Reading a binding surface on a META domain-containing protein, one replacement at a time

Let us begin with the surface the binder covers. The target is a META domain-containing protein from Flavobacterium, and the covered face is a mixture: strands and loops carrying many acidic side chains, a few basic ones, and some exposed greasy and aromatic ones. The binder is a small protein of three helices. Every structure and every outcome discussed here is computed by a model, and no experiment has yet checked any of them.

The target sequence: MKIKSFTLLLLILLITGCNSTIKTTNESTIGSITEKYWKLKSIEGKEVVFKENQEREIFITLRMNDKTVTGFAGCNTLSGEYTLEGNNRISFKNIAVTMKICPNVGNDESKLLKVLELAKNYSVTNDVLTLSSDKKVSLAVFEAVYM
The starting binder, our first reference: RFLRIWIVEEELKGVSRRERELIYRFEEHLEIMFRRYQSLRQQLRRNPRSRQARQIRQEMRRLRRKMRRKMRMFERLLRKNGVPVNYRWFRLLW

This is the structural model for those sequences.
């Protein structure tokens, strides 16, 4: 019984020391896509141009703490939920926009909403985020903007 | 408590498109940093005596200093463009 006390003290020290050795494979992947300003660059290979009557550039941010996506879709503020899974899978659901009417801003908002509906895969390389369909067809490309 | 700058779209009338983009980007990046700070604080509250707690506190202090510096830069950007600086106090949820 007395030898167990010394072993218990050693185990406590080893446990506290070993906490730094546990690596989760998803932490670096989650850190690469979440909490960034993802500026929309292109949809289906066509460059997205800032329209004259557009208030803000189109962007999304994936919030880590509540698993929400937020951003600006071109006319309306965008919000919803995202889910990350292994093998670089992503899905979006419950996407909603505000009900503002903006003349002459084109259809990039409706295209972005369709991208989020169809997206099943993502990749992040050199601050470029690509969303792609279940068949791995590129749907949209974003660039991280830092301040 | 966190001091934040409140943007009113009507007050951006007359600001060039390029400067408006910069203003909105600044606002969003401060929001991202603020939410990161809240996430770290919540993590600390759940595990205040964890081995990571010291590192989390250090990161929170670093992030708070960075947000204060970026806030001052944001203030200067707004004043440069003749945009009123509207302050709003935010309470961090515990």

Where does each kind of chemistry sit? On the target, Glu35, Glu52, Glu55 and Glu57 supply negative charge, while Lys39, Arg56, Arg63 and Lys100 supply positive charge. Tyr37, Phe50, Phe59, Val145, Tyr146 and Met147 offer greasy or aromatic surface. The binder's second helix lies over most of this. Its Arg20 forms a salt bridge with Glu55, its Arg25 does so with Glu57, and its Phe26 rests against Met147. Glu9 on the first helix and Lys70 on the third reach the target from the sides. Now, what happens when we change the binder?

Problem: Take His29, in the middle of the second helix. Is the H29I variant better, worse, or the same as the reference for binding the target?

Solution: Worse, by prediction, so the reference stays. His29 touches Tyr37, Val145, Tyr146 and Met147 and hydrogen-bonds to the backbone of Val145. Ile29 keeps all four neighbours but cannot make that hydrogen bond, a likely part of the cost. Arg20 also loses its salt bridge with Glu55.

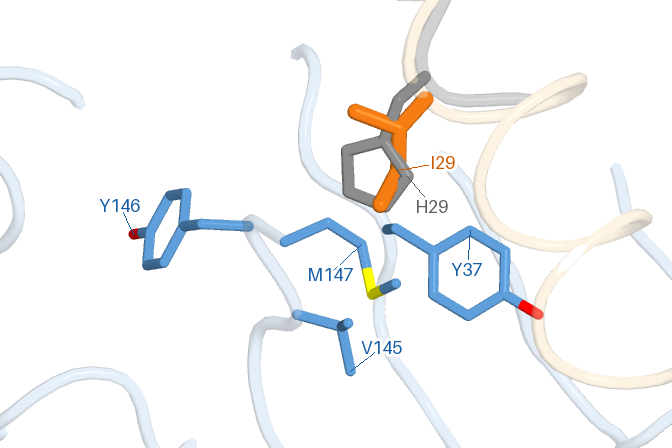
H29I beside target residues Tyr37, Val145, Tyr146 and Met147, with the old side chain gray, the new one orange and the target's residues blue. The close-ups each come from a single predicted structure, whose polar contacts are dashed; the text follows the consensus of the predictions, so the two can differ.

Problem: Tyr24 sits on the same helix. What would you expect if Y24D were applied to the binder and then tested against the target?

Solution: Expect much weaker binding, according to the model; the reference is unchanged. Tyr24 hydrogen-bonds to Glu55 and lies against Glu55 and Arg56. With Asp24 the predicted placement is too uncertain to read any contacts. Asp is small and has no aromatic ring, so it probably cannot fill the same place.

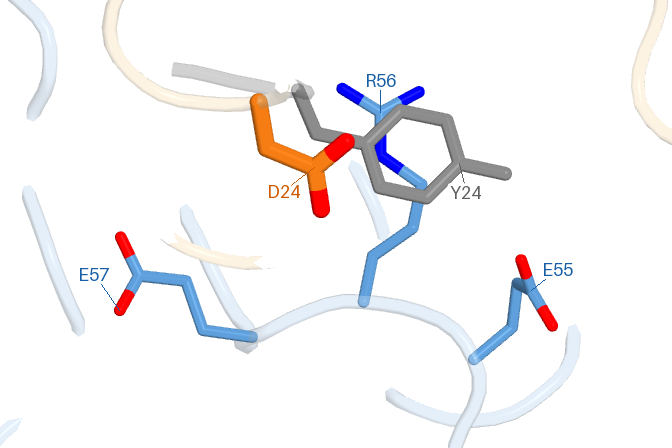
Y24D laid onto the earlier design's pose, near target residues Glu55, Arg56 and Glu57.

Problem: Move to Arg20, near the start of the second helix. Does R20Y make this binder stickier to the target?

Solution: No, far less sticky, the model predicts, and we keep the reference. Arg20's salt bridge with Glu55 disappears, and Tyr20 only grazes that residue. The binder shifts, Glu9 loses its salt bridge with Lys100, and Tyr24 lets go of Glu55. Tyr carries no positive charge to answer Glu55, which plausibly starts the trouble.

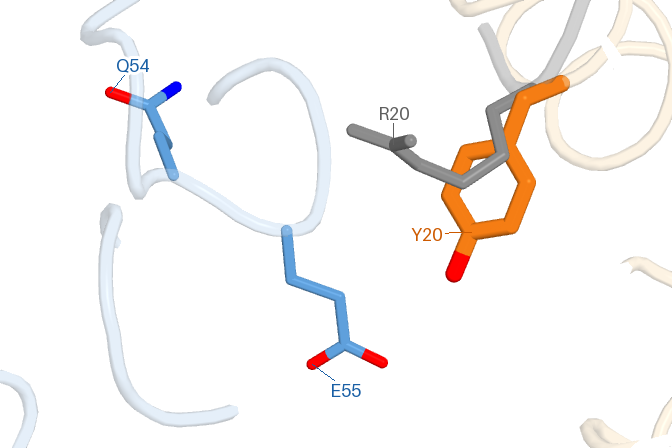
R20Y beside target residues Gln54 and Glu55.

Problem: Return to Tyr24 with a greasy side chain. Is the Y24L variant better, worse, or the same as the reference?

Solution: Much worse, by prediction; the reference holds. The model cannot settle on a placement, so there are no new contacts to compare. Leu is greasy but has neither an aromatic ring nor a polar group, and the loss of both may matter beside Glu55 and Arg56.

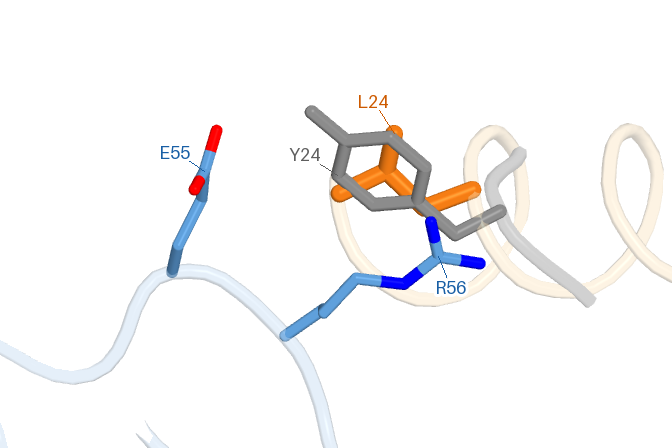
Y24L near target residues Glu55 and Arg56.

Problem: Could a polar but uncharged side chain serve at position 20? What would you expect if R20Q were applied to the binder?

Solution: Expect far weaker binding, on the model's account, with the reference kept. Gln20 has no steady contact with the target. Arg17, in the loop before the helix, gains hydrogen bonds to the backbone of Glu52 and Gln54, yet Glu9 loses Lys100 and Tyr24 loses Glu55. Polarity without charge seems a poor substitute for Arg20.

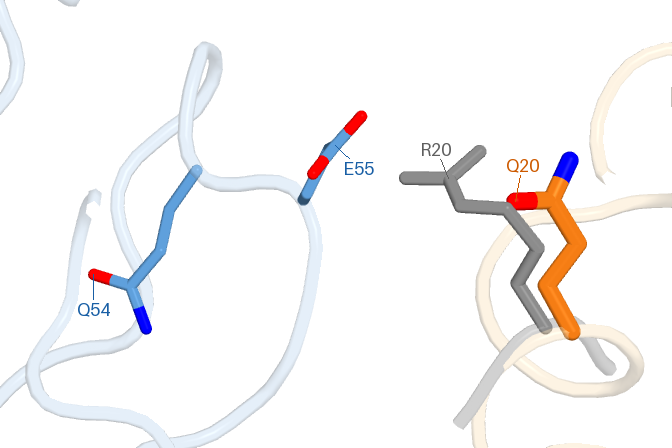
R20Q beside target residues Gln54 and Glu55.

Problem: What about a shorter relative of Gln? Does R20N make this binder stickier to the target?

Solution: No, much less sticky in the prediction; the reference remains. Asn20 makes only slight contact with Glu55, and the binder shifts. Arg17 gains contact with Glu52 and hydrogen bonds to the backbone of Lys51 and Glu52, while Ile32 leaves Tyr37. Once more the missing positive charge is the simplest suspect.

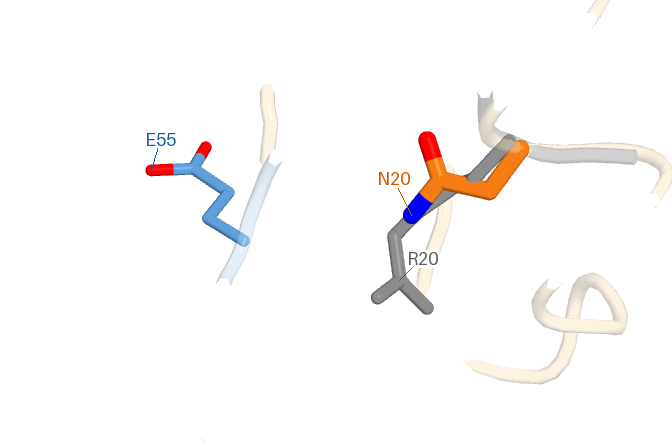
R20N with the old binder laid onto the new pose, near target residue Glu55.

Problem: If positive charge helps at position 20, might it help at 24? Is the Y24R variant better, worse, or the same as the reference?

Solution: Much worse, the model predicts, so nothing is carried forward. No dependable placement emerges. Arg could in principle attract Glu55, but it would also sit near the positive Arg56, and it lacks Tyr's ring. Charge alone, it seems, does not replace Tyr24.

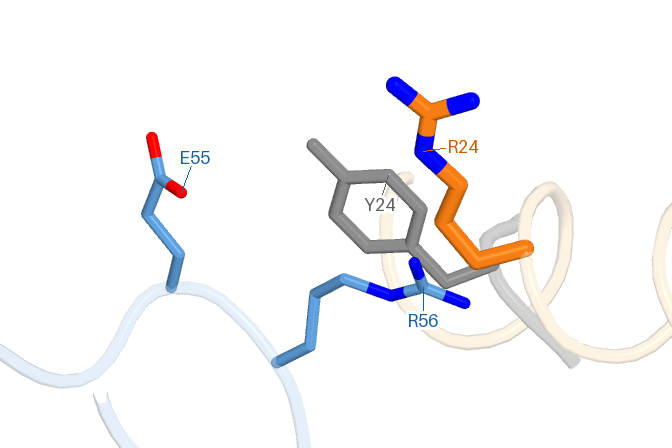
Y24R near target residues Glu55 and Arg56.

Problem: Suppose we keep an aromatic ring. What would you expect if Y24W were applied to the binder and then tested against the target?

Solution: Expect weaker binding, by prediction, though the fall is smaller than for the other replacements at 24 so far. The reference stays. Trp24 keeps the hydrogen bond to Glu55 and the contact with Arg56, but no longer lies against Glu55. An aromatic, polar-capable side chain probably preserves part of Tyr24's role, while Trp's larger size may spoil the fit.

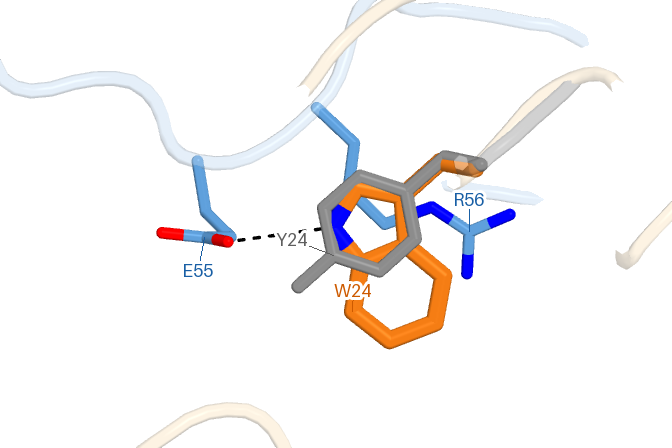
Y24W beside target residues Glu55 and Arg56.

Problem: Leu22 faces Met147 from the second helix. Does L22Y make this binder stickier to the target?

Solution: No, far less sticky, says the model, and the reference is retained. Tyr22 still touches Met147, so the direct contact does not explain the fall. Lys70, over on the third helix, loses its hydrogen bond to the backbone of Met147. Perhaps the bulkier Tyr crowds this spot.

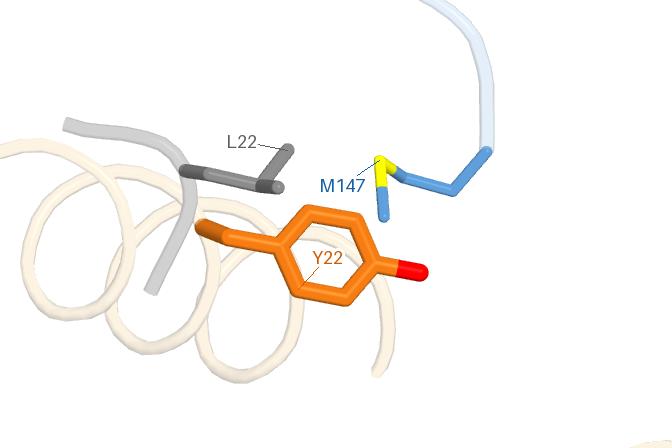
L22Y beside target residue Met147.

Problem: Arg36 lies further along the helix. Is the R36I variant better, worse, or the same as the reference?

Solution: Much worse, in the model's view; the reference does not change. Arg36 has only slight contact with Met64, whereas Ile36 settles against Glu35. Glu28 gains a hydrogen bond to Thr61 and Arg35 meets Glu35, but Tyr24 loses Glu55. A greasy side chain is a doubtful partner for a charged Glu, which may contribute.

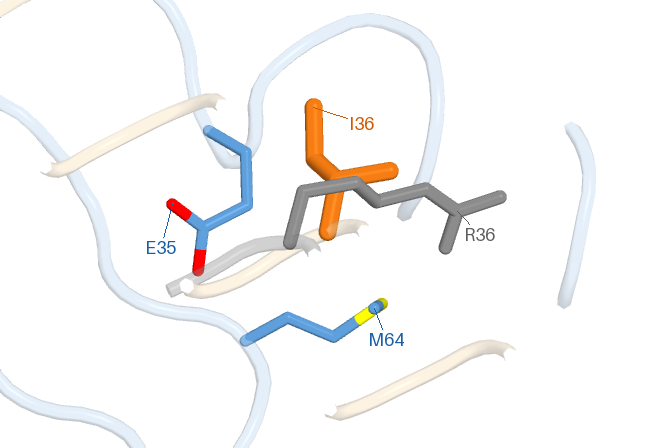
R36I beside target residues Glu35 and Met64.

Problem: Back to position 24, with an acid longer than Asp. What would you expect if Y24E were applied to the binder?

Solution: Expect much weaker binding, as predicted, and the reference stands. The model again gives no placement we can trust. The extra length does not rescue the acid; like Asp, Glu lacks the aromatic ring.

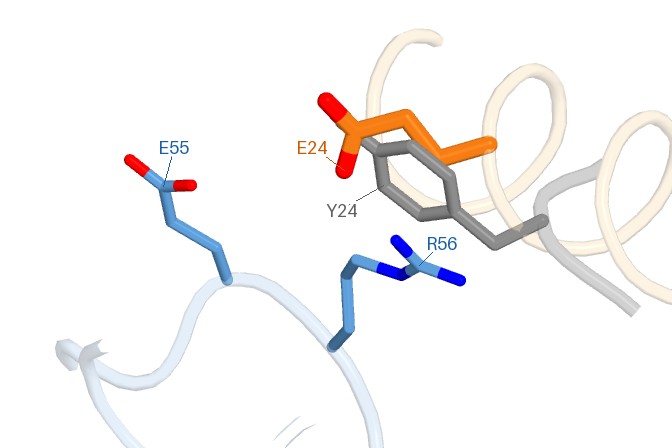
Y24E near target residues Glu55 and Arg56.

Problem: And a small, branched, greasy side chain? Does Y24V make this binder stickier to the target?

Solution: No, far less sticky, by prediction; we keep the reference. Its position against the target is left unresolved, so no contact can be credited or blamed. Val is smaller than Tyr and has no polar group, two plausible handicaps here.

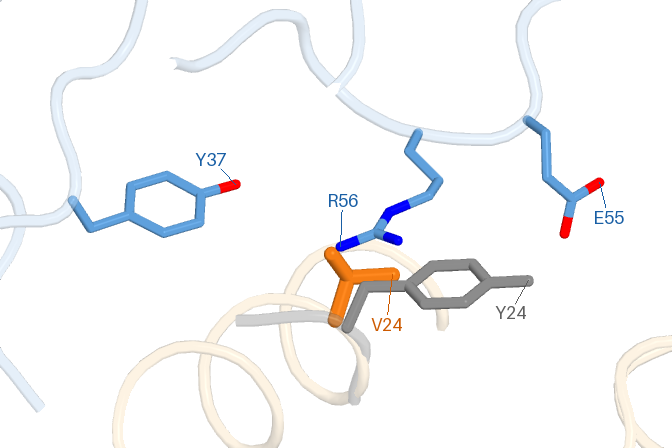
Y24V laid onto the earlier design's pose, near target residues Tyr37, Glu55 and Arg56.

Problem: Met is long and flexible. Is the Y24M variant better, worse, or the same as the reference?

Solution: Much worse, the model predicts, and the reference survives. Met24 does reach Arg56, but Tyr24's contacts with Glu55 are gone, and Glu9 loses its salt bridge with Lys100. Length and grease appear insufficient without Tyr's ring and polar group.

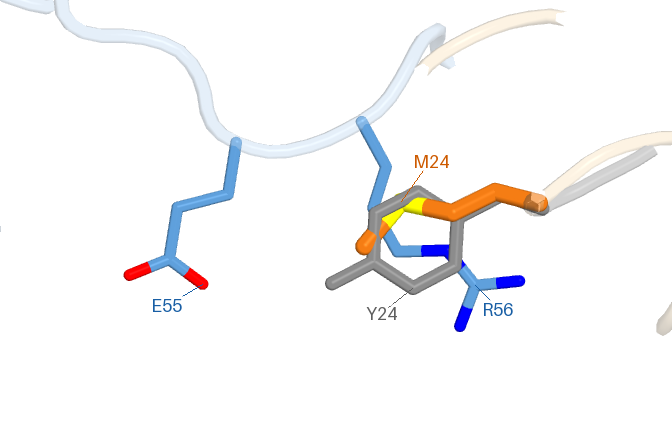
Y24M beside target residues Glu55 and Arg56.

Problem: Glu21 sits close to Glu57, negative beside negative. What would you expect if E21R reversed the binder's charge there?

Solution: Expect weaker binding, on the computed ranking; the reference is kept. Arg21 still touches Phe50 and now meets Glu57. Yet the binder shifts, Glu9 loses Lys100, and Tyr24 loses Glu55. The local charge match looks sensible, so the cost probably lies in these wider changes.

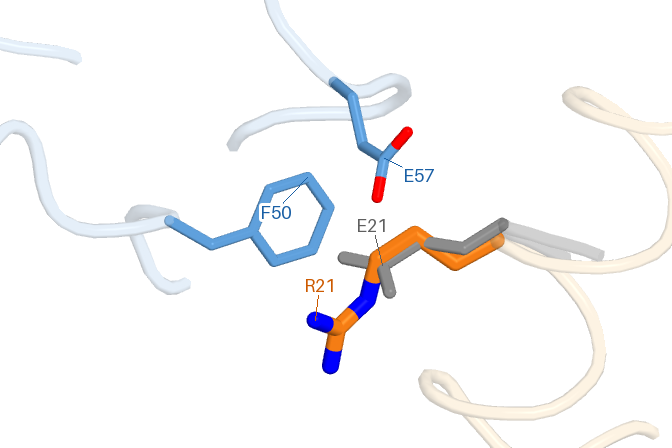
E21R beside target residues Phe50 and Glu57.

Problem: Stay at position 21 and remove the charge altogether. Does E21P make this binder stickier to the target?

Solution: Yes, stickier, the model predicts, and this variant becomes the new reference. Pro21 keeps the contact with Phe50 and no longer sets a negative charge near Glu57. The binder shifts: Arg17 trades Phe50 for Glu52, and Glu28 gains a salt bridge with Arg56. Proline can disrupt a helix, but it is often tolerated near a helix start, as here. Removing the charge clash may help, though E21R shows that this alone is not enough.

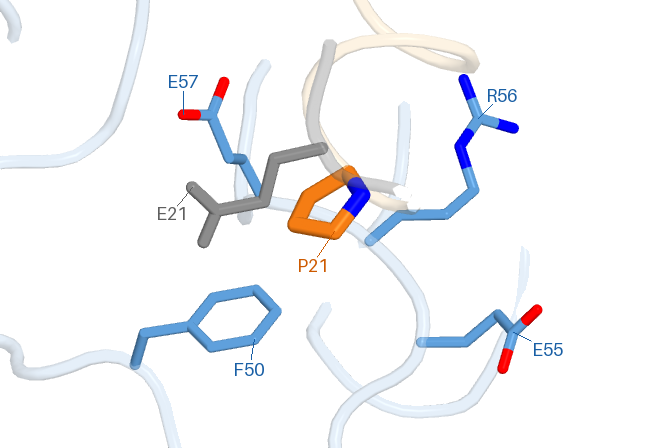
E21P beside target residues Phe50, Glu55, Arg56 and Glu57.

Problem: With Pro21 in place, we revisit Arg36. Is the R36Q variant better, worse, or the same as the new reference?

Solution: About the same, by prediction, so the Pro21 design remains the reference. Arg36 scarcely meets Met64, and Gln36 scarcely meets Glu35. Arg17 gains a hydrogen bond to the backbone of Phe50. A side chain with so little contact probably has little to lose, provided its replacement stays polar.

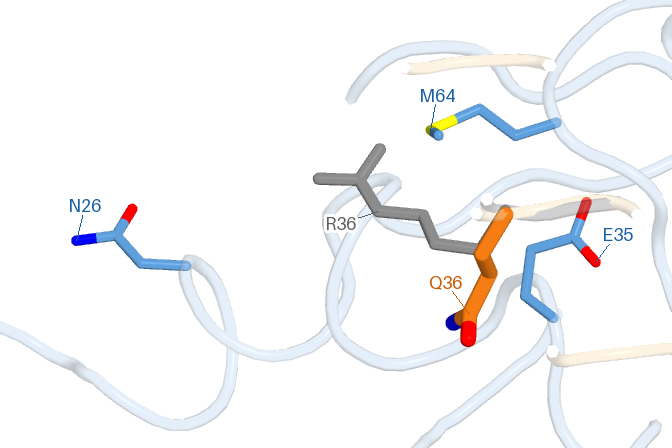
R36Q near target residues Asn26, Glu35 and Met64.

Problem: Next door is Arg35. What would you expect if R35M were applied to the binder and then tested against the target?

Solution: Expect roughly unchanged binding, the model suggests; the Pro21 design is still the reference. Arg35 forms a salt bridge with Glu35 but also sits near the like-charged Arg63. Met35 gives up that salt bridge and only brushes Arg63 and Asn65. Arg36 then forms a salt bridge with Glu35 instead, which may offset the loss, even as His29 leaves Val145 and Tyr146.

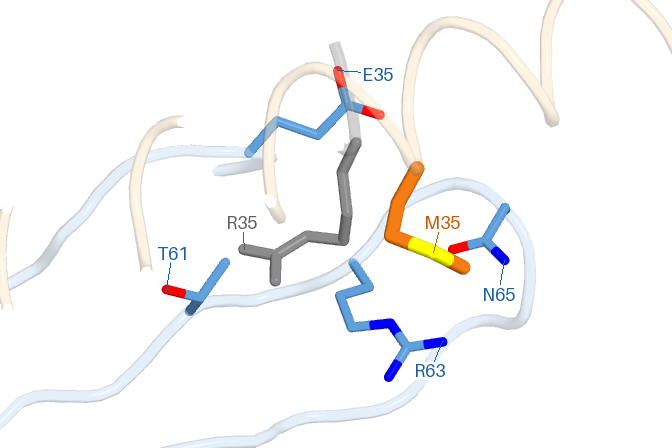
R35M near target residues Glu35, Thr61, Arg63 and Asn65.

Problem: Ser39 lies toward the far end of the second helix. Does S39H make this binder stickier to the target?

Solution: Yes, stickier, in the prediction, and the variant becomes the reference. Ser39 hydrogen-bonds to Asn65. His39 keeps that bond and also lies against Met64 and Asn65, so its larger, still polar side chain probably covers more surface. Arg35 gains contact with Glu35. Tyr24 loses its contacts with Glu55, yet the predicted ranking still improves.

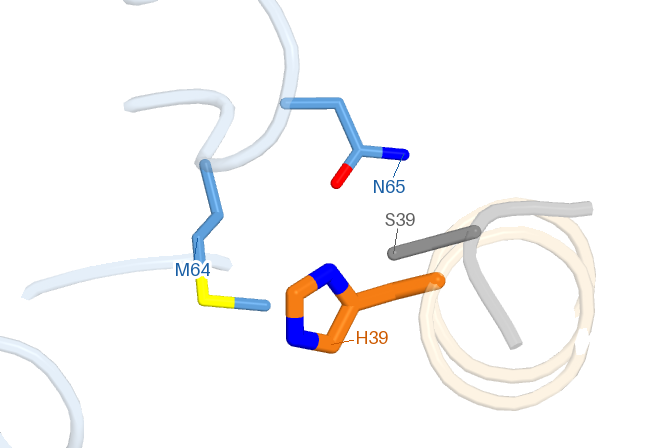
S39H beside target residues Met64 and Asn65.

The best design overall is therefore the last one, carrying both E21P and S39H. It is predicted to bind better than the starting binder.

The final binder sequence: RFLRIWIVEEELKGVSRRERPLIYRFEEHLEIMFRRYQHLRQQLRRNPRSRQARQIRQEMRRLRRKMRRKMRMFERLLRKNGVPVNYRWFRLLW

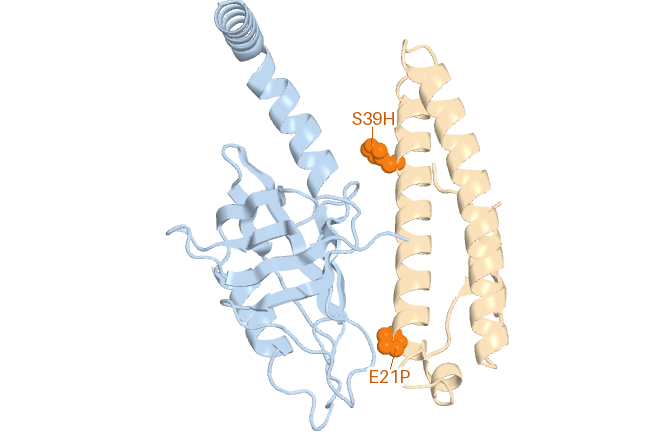
The whole final complex, with the target pale blue, the binder pale orange, and the side chains changed by E21P and S39H shown as orange spheres.

What, then, does this target want from a binder? The predictions favor a positive Arg at binder position 20, facing Glu55; Tyr, Gln and Asn all fare much worse there. At 24 they favor Tyr. Trp is the least damaging replacement, while acidic, basic and purely greasy ones all fall far behind. The reason stays partly open, because the final design keeps Tyr24 against Arg56 without its former contacts to Glu55.

At 29, His is favored over Ile, in keeping with its hydrogen bond to the backbone of Val145. At 22, Leu against Met147 is favored over the bulkier Tyr. At 21, Pro beside Phe50 is favored over both Glu and Arg, though the contacts do not fully say why. At 39, His is favored over Ser, reaching Met64 while holding Asn65.

Positions 35 and 36 look more forgiving: Met at 35 and Gln at 36 change little once Pro21 is present. Ile at 36 is predicted to be costly, but it was tried only before Pro21, so that comparison needs care. Arg25, Phe26, Glu28 and Ile32 also touch the target, but no replacement tests them here.

So the predictions favor keeping positive charge opposite Glu55, an aromatic side chain with a polar group by Arg56, and a compact greasy one at Met147. They advise against giving up Arg20 or Tyr24, and against judging a replacement by its own contact alone, since distant contacts often move with it.